User: The target is a Bacillus CdiI immunity protein domain-containing protein: MEKVKNESLEEVSNFLSCYFHQDYDSMESAYEELLNEESRQYLISLVPLLRNFINNDWTIEEKNTLIDECADGVYFPYYEISPLEWLKQVTKKIELYVNR

The starting design is an 81-residue minibinder: SNEDRAVRLLIYQLLNKIILSKFRYPPEYRDRFQELTRQTRQLLRDFRAGRITREEAIERIIEILRQYIALVEEVERELAQ

Structure prediction before any mutation:
Amino acid sequence: MEKVKNESLEEVSNFLSCYFHQDYDSMESAYEELLNEESRQYLISLVPLLRNFINNDWTIEEKNTLIDECADGVYFPYYEISPLEWLKQVTKKIELYVNR
Amino acid sequence: SNEDRAVRLLIYQLLNKIILSKFRYPPEYRDRFQELTRQTRQLLRDFRAGRITREEAIERIIEILRQYIALVEEVERELAQ
Repeated sequence: MEKVKNESLEEVSNFLSCYFHQDYDSMESAYEELLNEESRQYLISLVPLLRNFINNDWTIEEKNTLIDECADGVYFPYYEISPLEWLKQVTKKIELYVNR
Repeated sequence: SNEDRAVRLLIYQLLNKIILSKFRYPPEYRDRFQELTRQTRQLLRDFRAGRITREEAIERIIEILRQYIALVEEVERELAQ
């Protein structure tokens, strides 16, 4: 259903923009802010939303474009990984944190 | 400050709603949504640099939001034809 998909995409987009937009300083500071500002319950709920986006039926280019636009403080060519691969790494790090 | 953070969160939410509209609607509207994202990003830069007050930022948020709503209504009307 279009509305349900849009709300899930809005949640992913808001996460990316809140912590990785143009005032982004470093991966470490972004994680510190995330862990200070969000509950463990939020983070637990966030992981499946990120996984669903990563694995949904959008093209790789559409996913890369959305991630790049929302996380516009991250310069992906410098890291030599795609925005989608970057998001997989971020998701894995959050997942490891909440499973401790 | 907590008040400054609340304003930044409103700007992020506005920006993301506009960004998602570029994926929702046909590509012929992309440039108009892109212009609104440009304005919203400039608003964020102006606010973070201290060039505008919280009140001025809220006024610009409302103005961009009004333009966004008007654009969505126009696009939806055209798609319903």

Where do they meet?

Model: All structures and binding outcomes here are computed predictions, not measurements. The target site is largely helical and rich in acidic residues, with a hydrophobic patch formed by Leu9, Trp58 and Leu66. The binder's first helix lies along it, while its second reaches target loop residues Gln22, Asp23 and Asp72. This design begins as the current lead.

User: Imagine the binder with Gln13 to Glu and Arg24 to Leu. How does its predicted affinity compare?

Model: It is predicted to be lower. In the first helix, Gln13 grazes target Asn14, and Arg24 forms a salt bridge with target Glu2 that leucine cannot make. The mutant has no reliable placement, and neither substitution can be singled out.

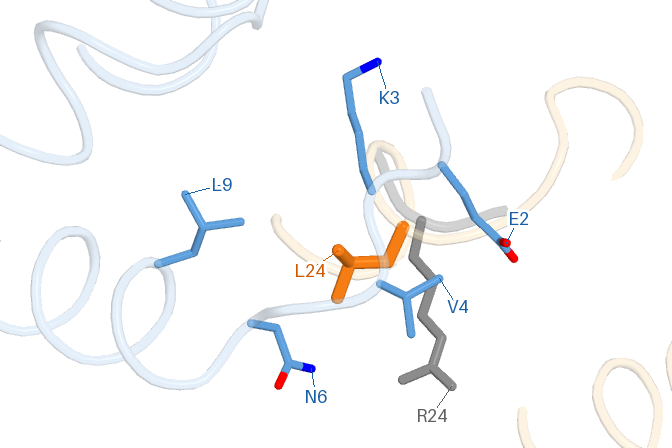
Arg24 to Leu near target Glu2, Asn6 and Leu9, with the old side chain gray, the new one orange and target residues blue. The close-ups each come from a single predicted structure, whose polar contacts are dashed; the text follows the consensus of the predictions, so the two can differ.

User: Should a mutant with Leu20 to Arg and Leu44 to Ile be expected to bind worse than the current lead?

Model: Yes, it is predicted to bind worse. Leu20 rests against target Leu9, Glu10 and Leu66, and second-helix Leu44 against target Gln22. No convincing complex emerges, perhaps because arginine brings a charge into the hydrophobic patch, though Ile44 may contribute.

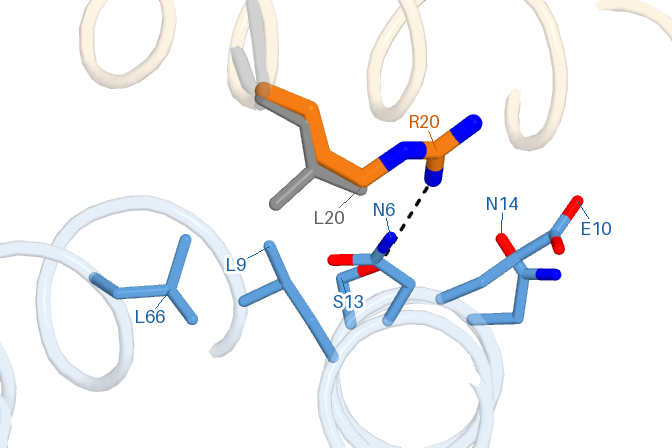
Leu20 to Arg among target Leu9, Glu10 and Leu66.

User: Does Lys22 to Ala undermine what the current lead does well?

Model: No, it keeps pace in the predictions, so the lead stays. This first-helix position loses its salt bridge to target Glu69, and binder Arg24 loses its bridge to target Glu2. Both seem dispensable, as water-exposed charge pairs often are.

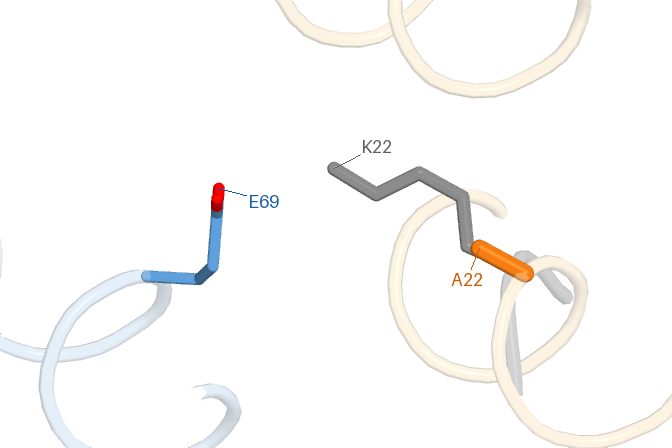
Lys22 to Ala beside target Glu69.

User: Is a mutant with Gln13 to Glu, Lys17 to Arg and Arg24 to Leu a weaker or stronger predicted partner?

Model: Weaker, as modelled. First-helix Lys17 pairs with target Glu10, and arginine preserves that charge. However, the binder's position is uncertain, just as it is with the other two substitutions alone, so Arg17 offers no rescue.

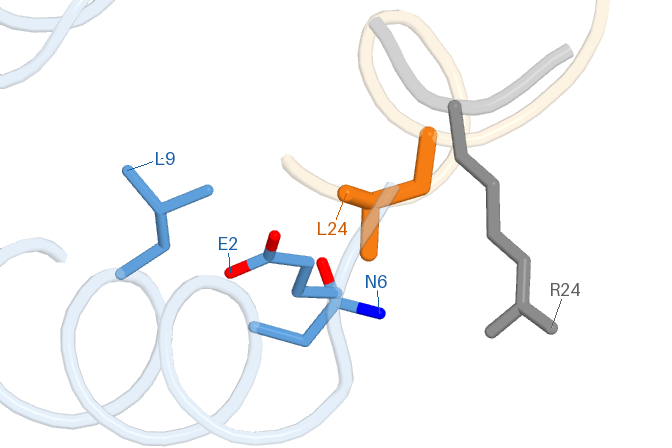
Arg24 to Leu with target Glu2, Asn6 and Leu9.

User: Were the binder to carry Arg24 to His, how would it fare?

Model: Likely on par with the current lead, which stays. Histidine gives up the bridge to target Glu2 and finds no lasting contact, again suggesting that this bridge adds little.

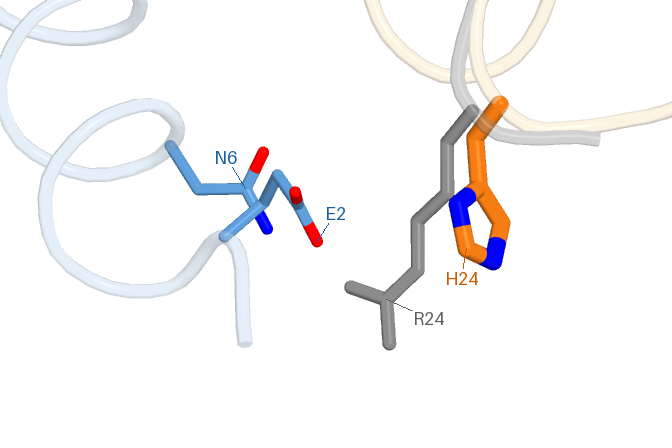
Arg24 to His near target Glu2 and Asn6.

User: Imagine Phe23 to Glu, Arg41 to Asp and Arg45 to His together. How does the modelled affinity compare?

Model: Lower affinity is predicted. First-helix Phe23 nestles against target Trp58, Glu62, Thr65 and Leu66. In the second helix, Arg41 engages target Asp72 and the Glu69 backbone, while Arg45 skims target Gln22. The mutant cannot be placed reliably. Its new acids plausibly sacrifice packing and repel this acidic surface, but their effects are not separated.

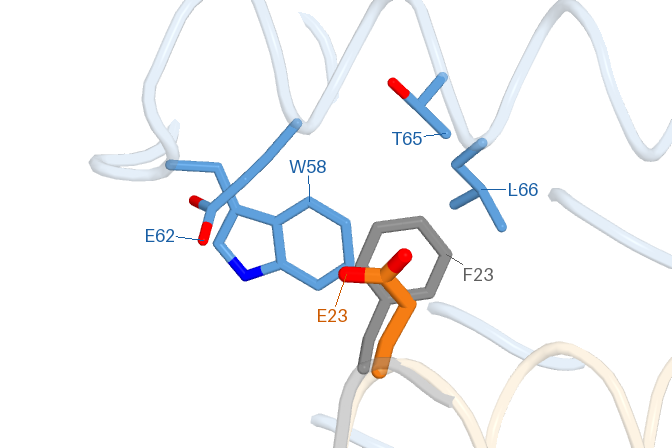
Phe23 to Glu, overlaid on the current lead's pose, with target Trp58, Glu62, Thr65 and Leu66.

User: Should we expect worse binding from Arg5 to His with Asn16 to Leu?

Model: Yes, the prediction is worse than for the current lead. In the first helix, Arg5 pairs with target Glu37, and Asn16 hydrogen-bonds to target Asn14, Ser17 and the Ser13 backbone. Histidine is mostly neutral and leucine's side chain cannot hydrogen-bond, so either could explain why no clear binding mode appears.

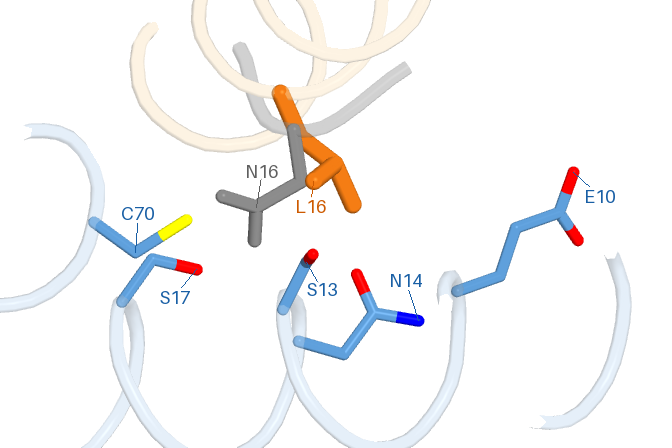
Asn16 to Leu facing target Ser13, Asn14 and Ser17.

User: Do Leu20 to Met, Lys22 to Trp and Phe23 to Ser undermine the current lead?

Model: Yes, they are predicted to undermine it. Binder Leu20 and Phe23 cover the hydrophobic patch, and the mutant has no dependable fit. Small, polar serine is a plausible cause, since it cannot replace an aromatic ring, but it is not tested alone.

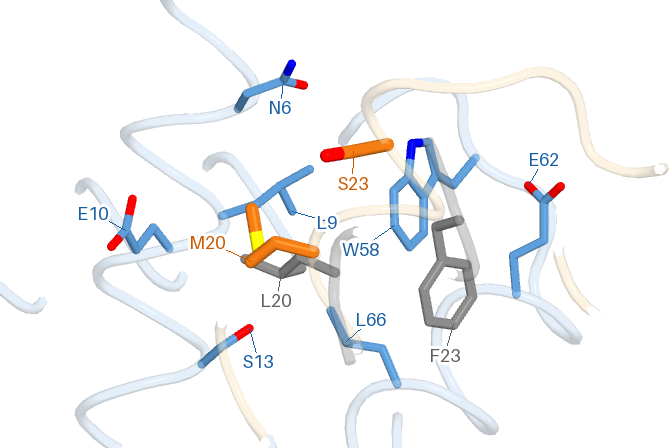
Leu20 to Met and Phe23 to Ser against target Leu9, Trp58 and Leu66.

User: Does Asn16 to Glu make a weaker or stronger partner in the predictions?

Model: A weaker one is predicted. Asparagine's hydrogen bonds around target Ser13, Asn14 and Ser17 give way to an uncertain arrangement. Glutamate may be too long for this spot, or its charge may be unwelcome.

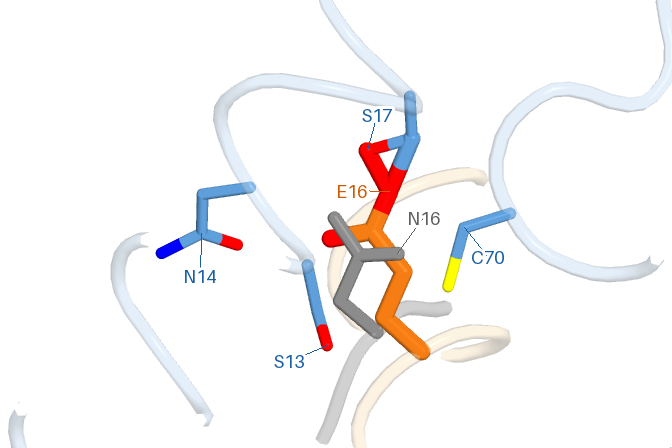
Asn16 to Glu beside target Ser13, Asn14, Ser17 and Cys70.

User: Were the binder to carry Asn16 to Gly, Gln34 to Asn and Arg45 to Asn, how would it fare?

Model: Likely better, and this mutant becomes the current lead. Gly16 trades asparagine's contacts for a backbone hydrogen bond to target Ser13. In the second helix, Asn34 drops a faint contact with target Glu69, while Asn45 turns a glancing touch on target Gln22 into a hydrogen bond. Binder Arg24 loses its bridge to target Glu2. Glycine may let the helices sit closer, though the credit belongs to the set.

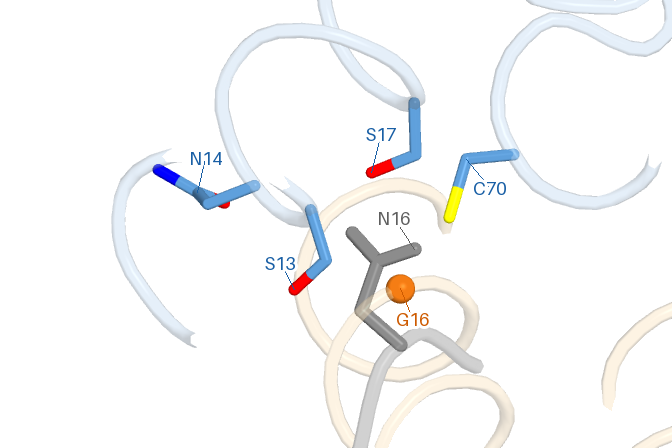
Asn16 to Gly facing target Ser13, Asn14, Ser17 and Cys70.

User: Imagine changing only Arg5 to Tyr. How does the predicted affinity compare?

Model: It is computed to be roughly unchanged, so arginine stays. Arg5 now forms salt bridges with target Glu33 and Glu37. Tyrosine instead hydrogen-bonds to that Glu33, which may compensate.

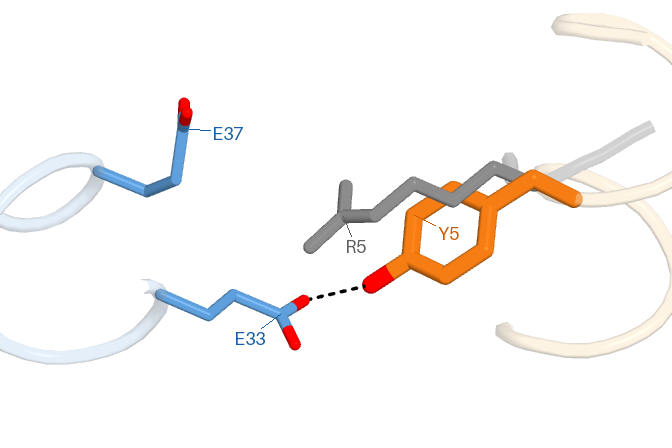
Arg5 to Tyr near target Glu33 and Glu37.

User: Should Arg24 to Leu on its own be expected to bind worse than the current lead?

Model: No, it is predicted to bind far better, and becomes the current lead. Arg24 leans on target Asn6, whereas leucine lightly brushes target Asn6, Leu9 and Trp58. A nonpolar side chain may suit the patch's edge, though such light contacts hardly explain so large a gain. The earlier losing mutants with Leu24 also carry Glu13 and lack the substitutions at 16, 34 and 45, so context seems to matter.

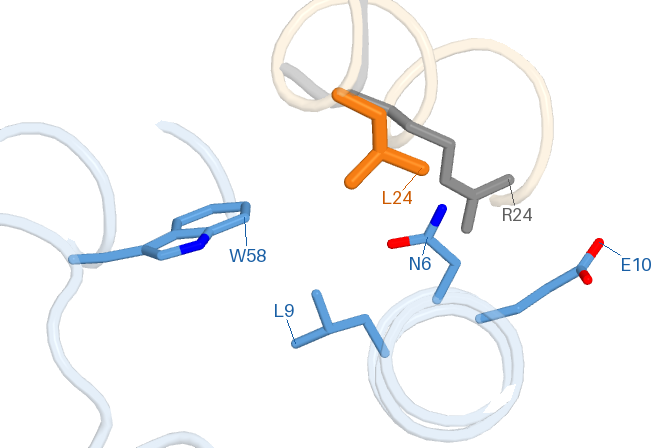
Arg24 to Leu beside target Asn6, Leu9 and Trp58.

User: Do Gln13 to Glu, Lys17 to Arg and Arg41 to Lys undermine what the current lead does well?

Model: Yes, the predictions say they do. Binder position 13 shifts its packing from target Cys18 to Asn14, while Arg17 and Lys41 retain the bridges to target Glu10 and Asp72, respectively. The contacts leave the loss unexplained, although swapping lysine and arginine alters reach and hydrogen-bond geometry.

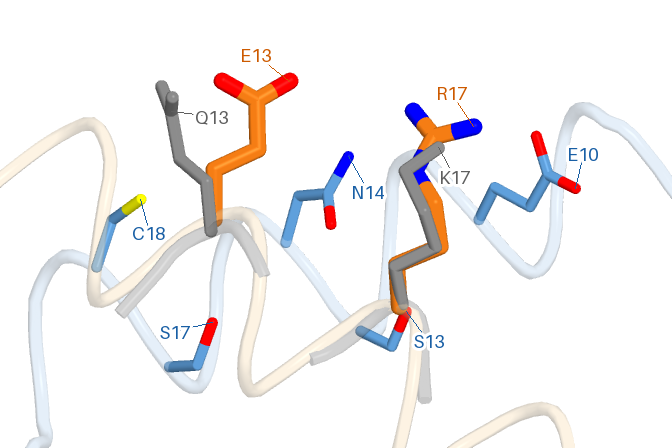
Gln13 to Glu and Lys17 to Arg with target Glu10, Asn14 and Cys18.

User: Is the Leu15 to Ile mutant a weaker or stronger predicted partner?

Model: Stronger, as modelled, and it becomes the current lead. Neither side chain keeps a contact with the target from this first-helix position, but binder Arg41 gains a hydrogen bond to the target's Glu69 backbone. The effect may be indirect, through how the binder's helices fit together.

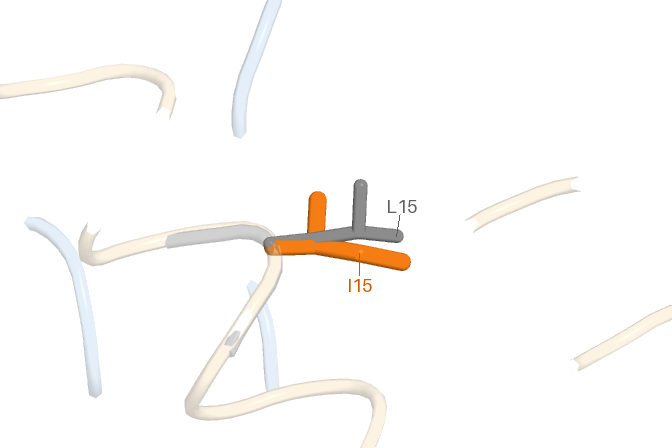
Leu15 to Ile, with no target residue near enough to draw.

User: Were the binder to carry Tyr12 to Arg, how would it fare?

Model: Likely far worse than the current lead. First-helix Tyr12 lies against target Cys18 and His21, hydrogen-bonds to target Asp23, and makes a backbone hydrogen bond to target Ser17. Arginine keeps the packing and bonds to that His21, but loses the Asp23 and Ser17 links. The ring and hydroxyl apparently provide a fit that positive charge cannot replace.

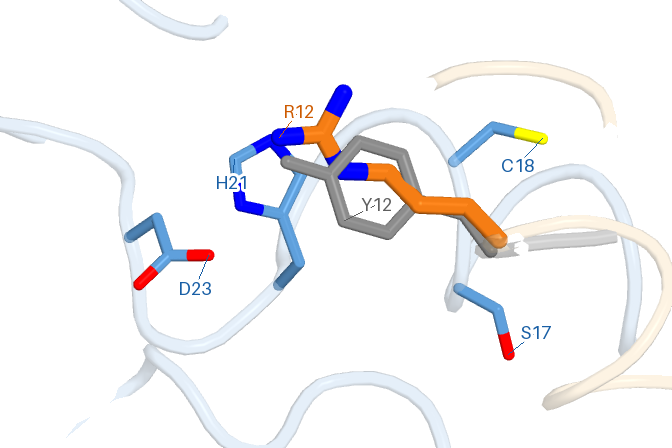
Tyr12 to Arg among target Ser17, Cys18, His21 and Asp23.

User: Imagine Gln13 to Glu with Leu44 to Ile. How does the computed affinity compare?

Model: Higher affinity is predicted, making this the current lead. Where Gln13 touches target Cys18, Glu13 packs against and hydrogen-bonds to target Asn14. Ile44 eases away from target Gln22, only grazing it and Asp23. Binder Arg41 gains a hydrogen bond to that Gln22, and binder Leu20 reaches target Trp58. Either substitution could be responsible, and both also occur in losing mutants, so neither guarantees a gain.

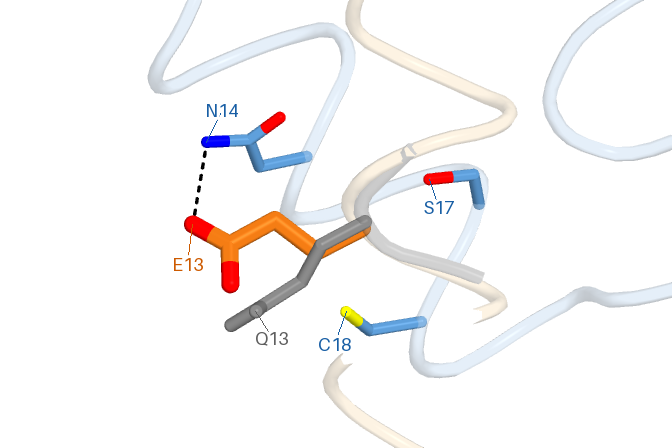
Gln13 to Glu near target Asn14, Ser17 and Cys18.

User: Should we expect Arg5 to Ile to bind worse than the current lead?

Model: Yes, worse binding is predicted. Arginine packs and forms salt bridges with target Glu33 and Glu37, while isoleucine holds neither. Since tyrosine is tolerated in an earlier lead, the need may be for a long side chain that donates hydrogen bonds, charged or not.

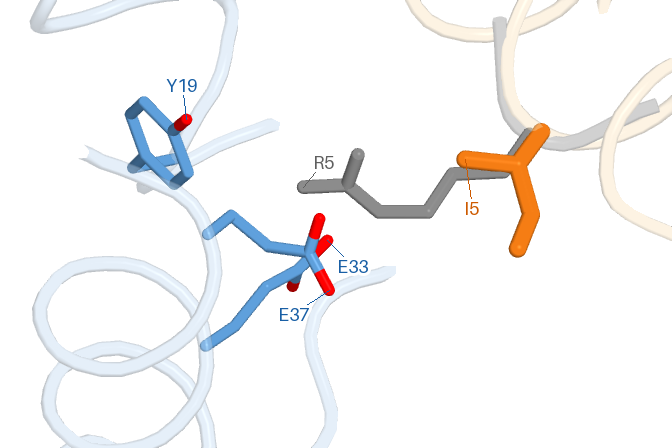
Arg5 to Ile with target Tyr19, Glu33 and Glu37.

User: Do Glu13 to Pro and Gly16 to Ser undermine the current lead?

Model: Yes, severely, according to the prediction. Pro13 loses the hydrogen bond to target Asn14, and Ser16 presses on target Ser13 in place of glycine's backbone bonds to target Ser13 and Ser17. Binder Arg5 releases target Glu33 and binder Leu9 leaves target Cys18, despite new contacts elsewhere, including binder Phe23 and Leu24 with target Lys3. Proline may distort the helix, and serine may crowd the interface.

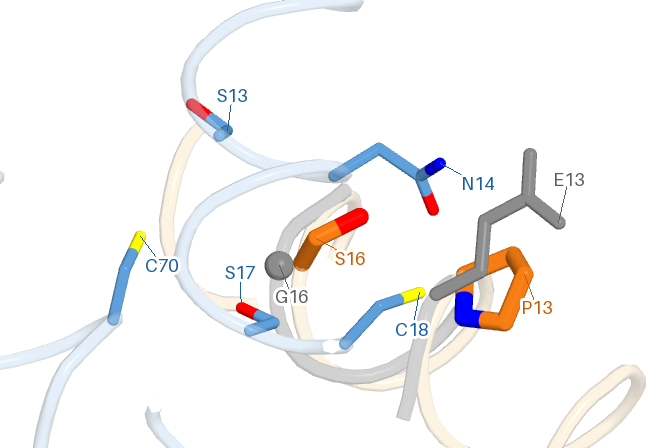
Glu13 to Pro and Gly16 to Ser facing target Ser13, Asn14, Ser17 and Cys18.

User: Is a mutant with Gly16 to Phe, Lys17 to Ile and Lys22 to Met a weaker or stronger predicted partner?

Model: Far weaker, as modelled. The lysines' bridges to target Glu10 and Glu69 become impossible, and no trustworthy complex emerges. Losing Lys22 alone is tolerated in the starting design, so suspicion falls on the bulky ring at 16 or the loss of Lys17.

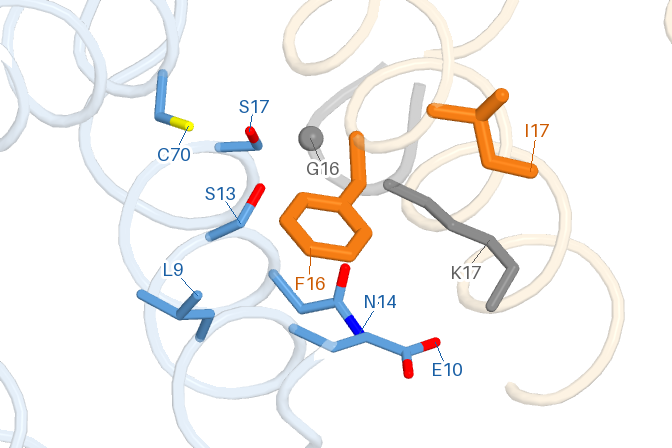
Gly16 to Phe and Lys17 to Ile near target Glu10, Ser13 and Ser17.

User: Which design is best overall?

Model: The current lead, which is predicted to bind far better than the start, with a confidently modelled interface. It carries Gln13 to Glu, Leu15 to Ile, Asn16 to Gly, Arg24 to Leu, Gln34 to Asn, Leu44 to Ile and Arg45 to Asn.

Its sequence is: SNEDRAVRLLIYELIGKIILSKFLYPPEYRDRFNELTRQTRQLINDFRAGRITREEAIERIIEILRQYIALVEEVERELAQ

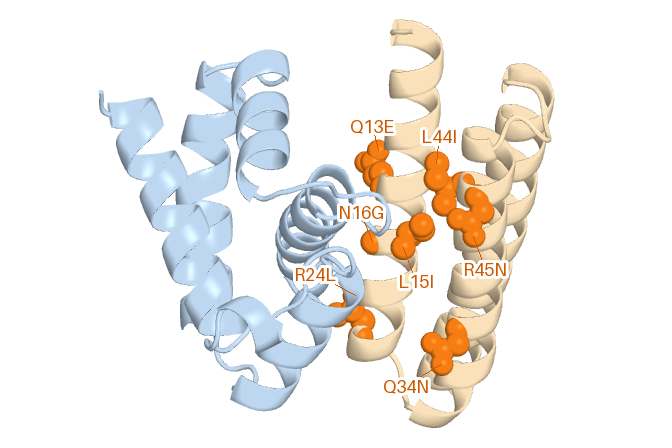
The whole final complex, with the target pale blue, the binder pale orange and side chains that differ from the start as orange spheres.

User: What does this target want from a binder?

Model: The predictions favor a first helix with tyrosine at 12, glycine at 16 against target Ser13 and Ser17, and hydrophobic side chains at 20, 23 and 24 around the target's Leu9, Trp58 and Leu66 patch. Position 5 suits a long hydrogen-bond donor facing target Glu33 and Glu37, and Ile15 appears to help indirectly. Single substitutions support the choices at 5, 12, 15 and 24, while the rest lean on combinations.

The favored design also matches binder Glu13 with target Asn14, binder Lys17 with target Glu10, binder Arg41 with target Asp72, and binder Asn45 with target Gln22. Salt bridges from 22 and 24 look optional.

The predictions disfavor arginine at 12, isoleucine at 5 and glutamate at 16. Less directly, they argue against other side chains at 16, proline at 13, polar residues at 20 or 23, and an acid at 41.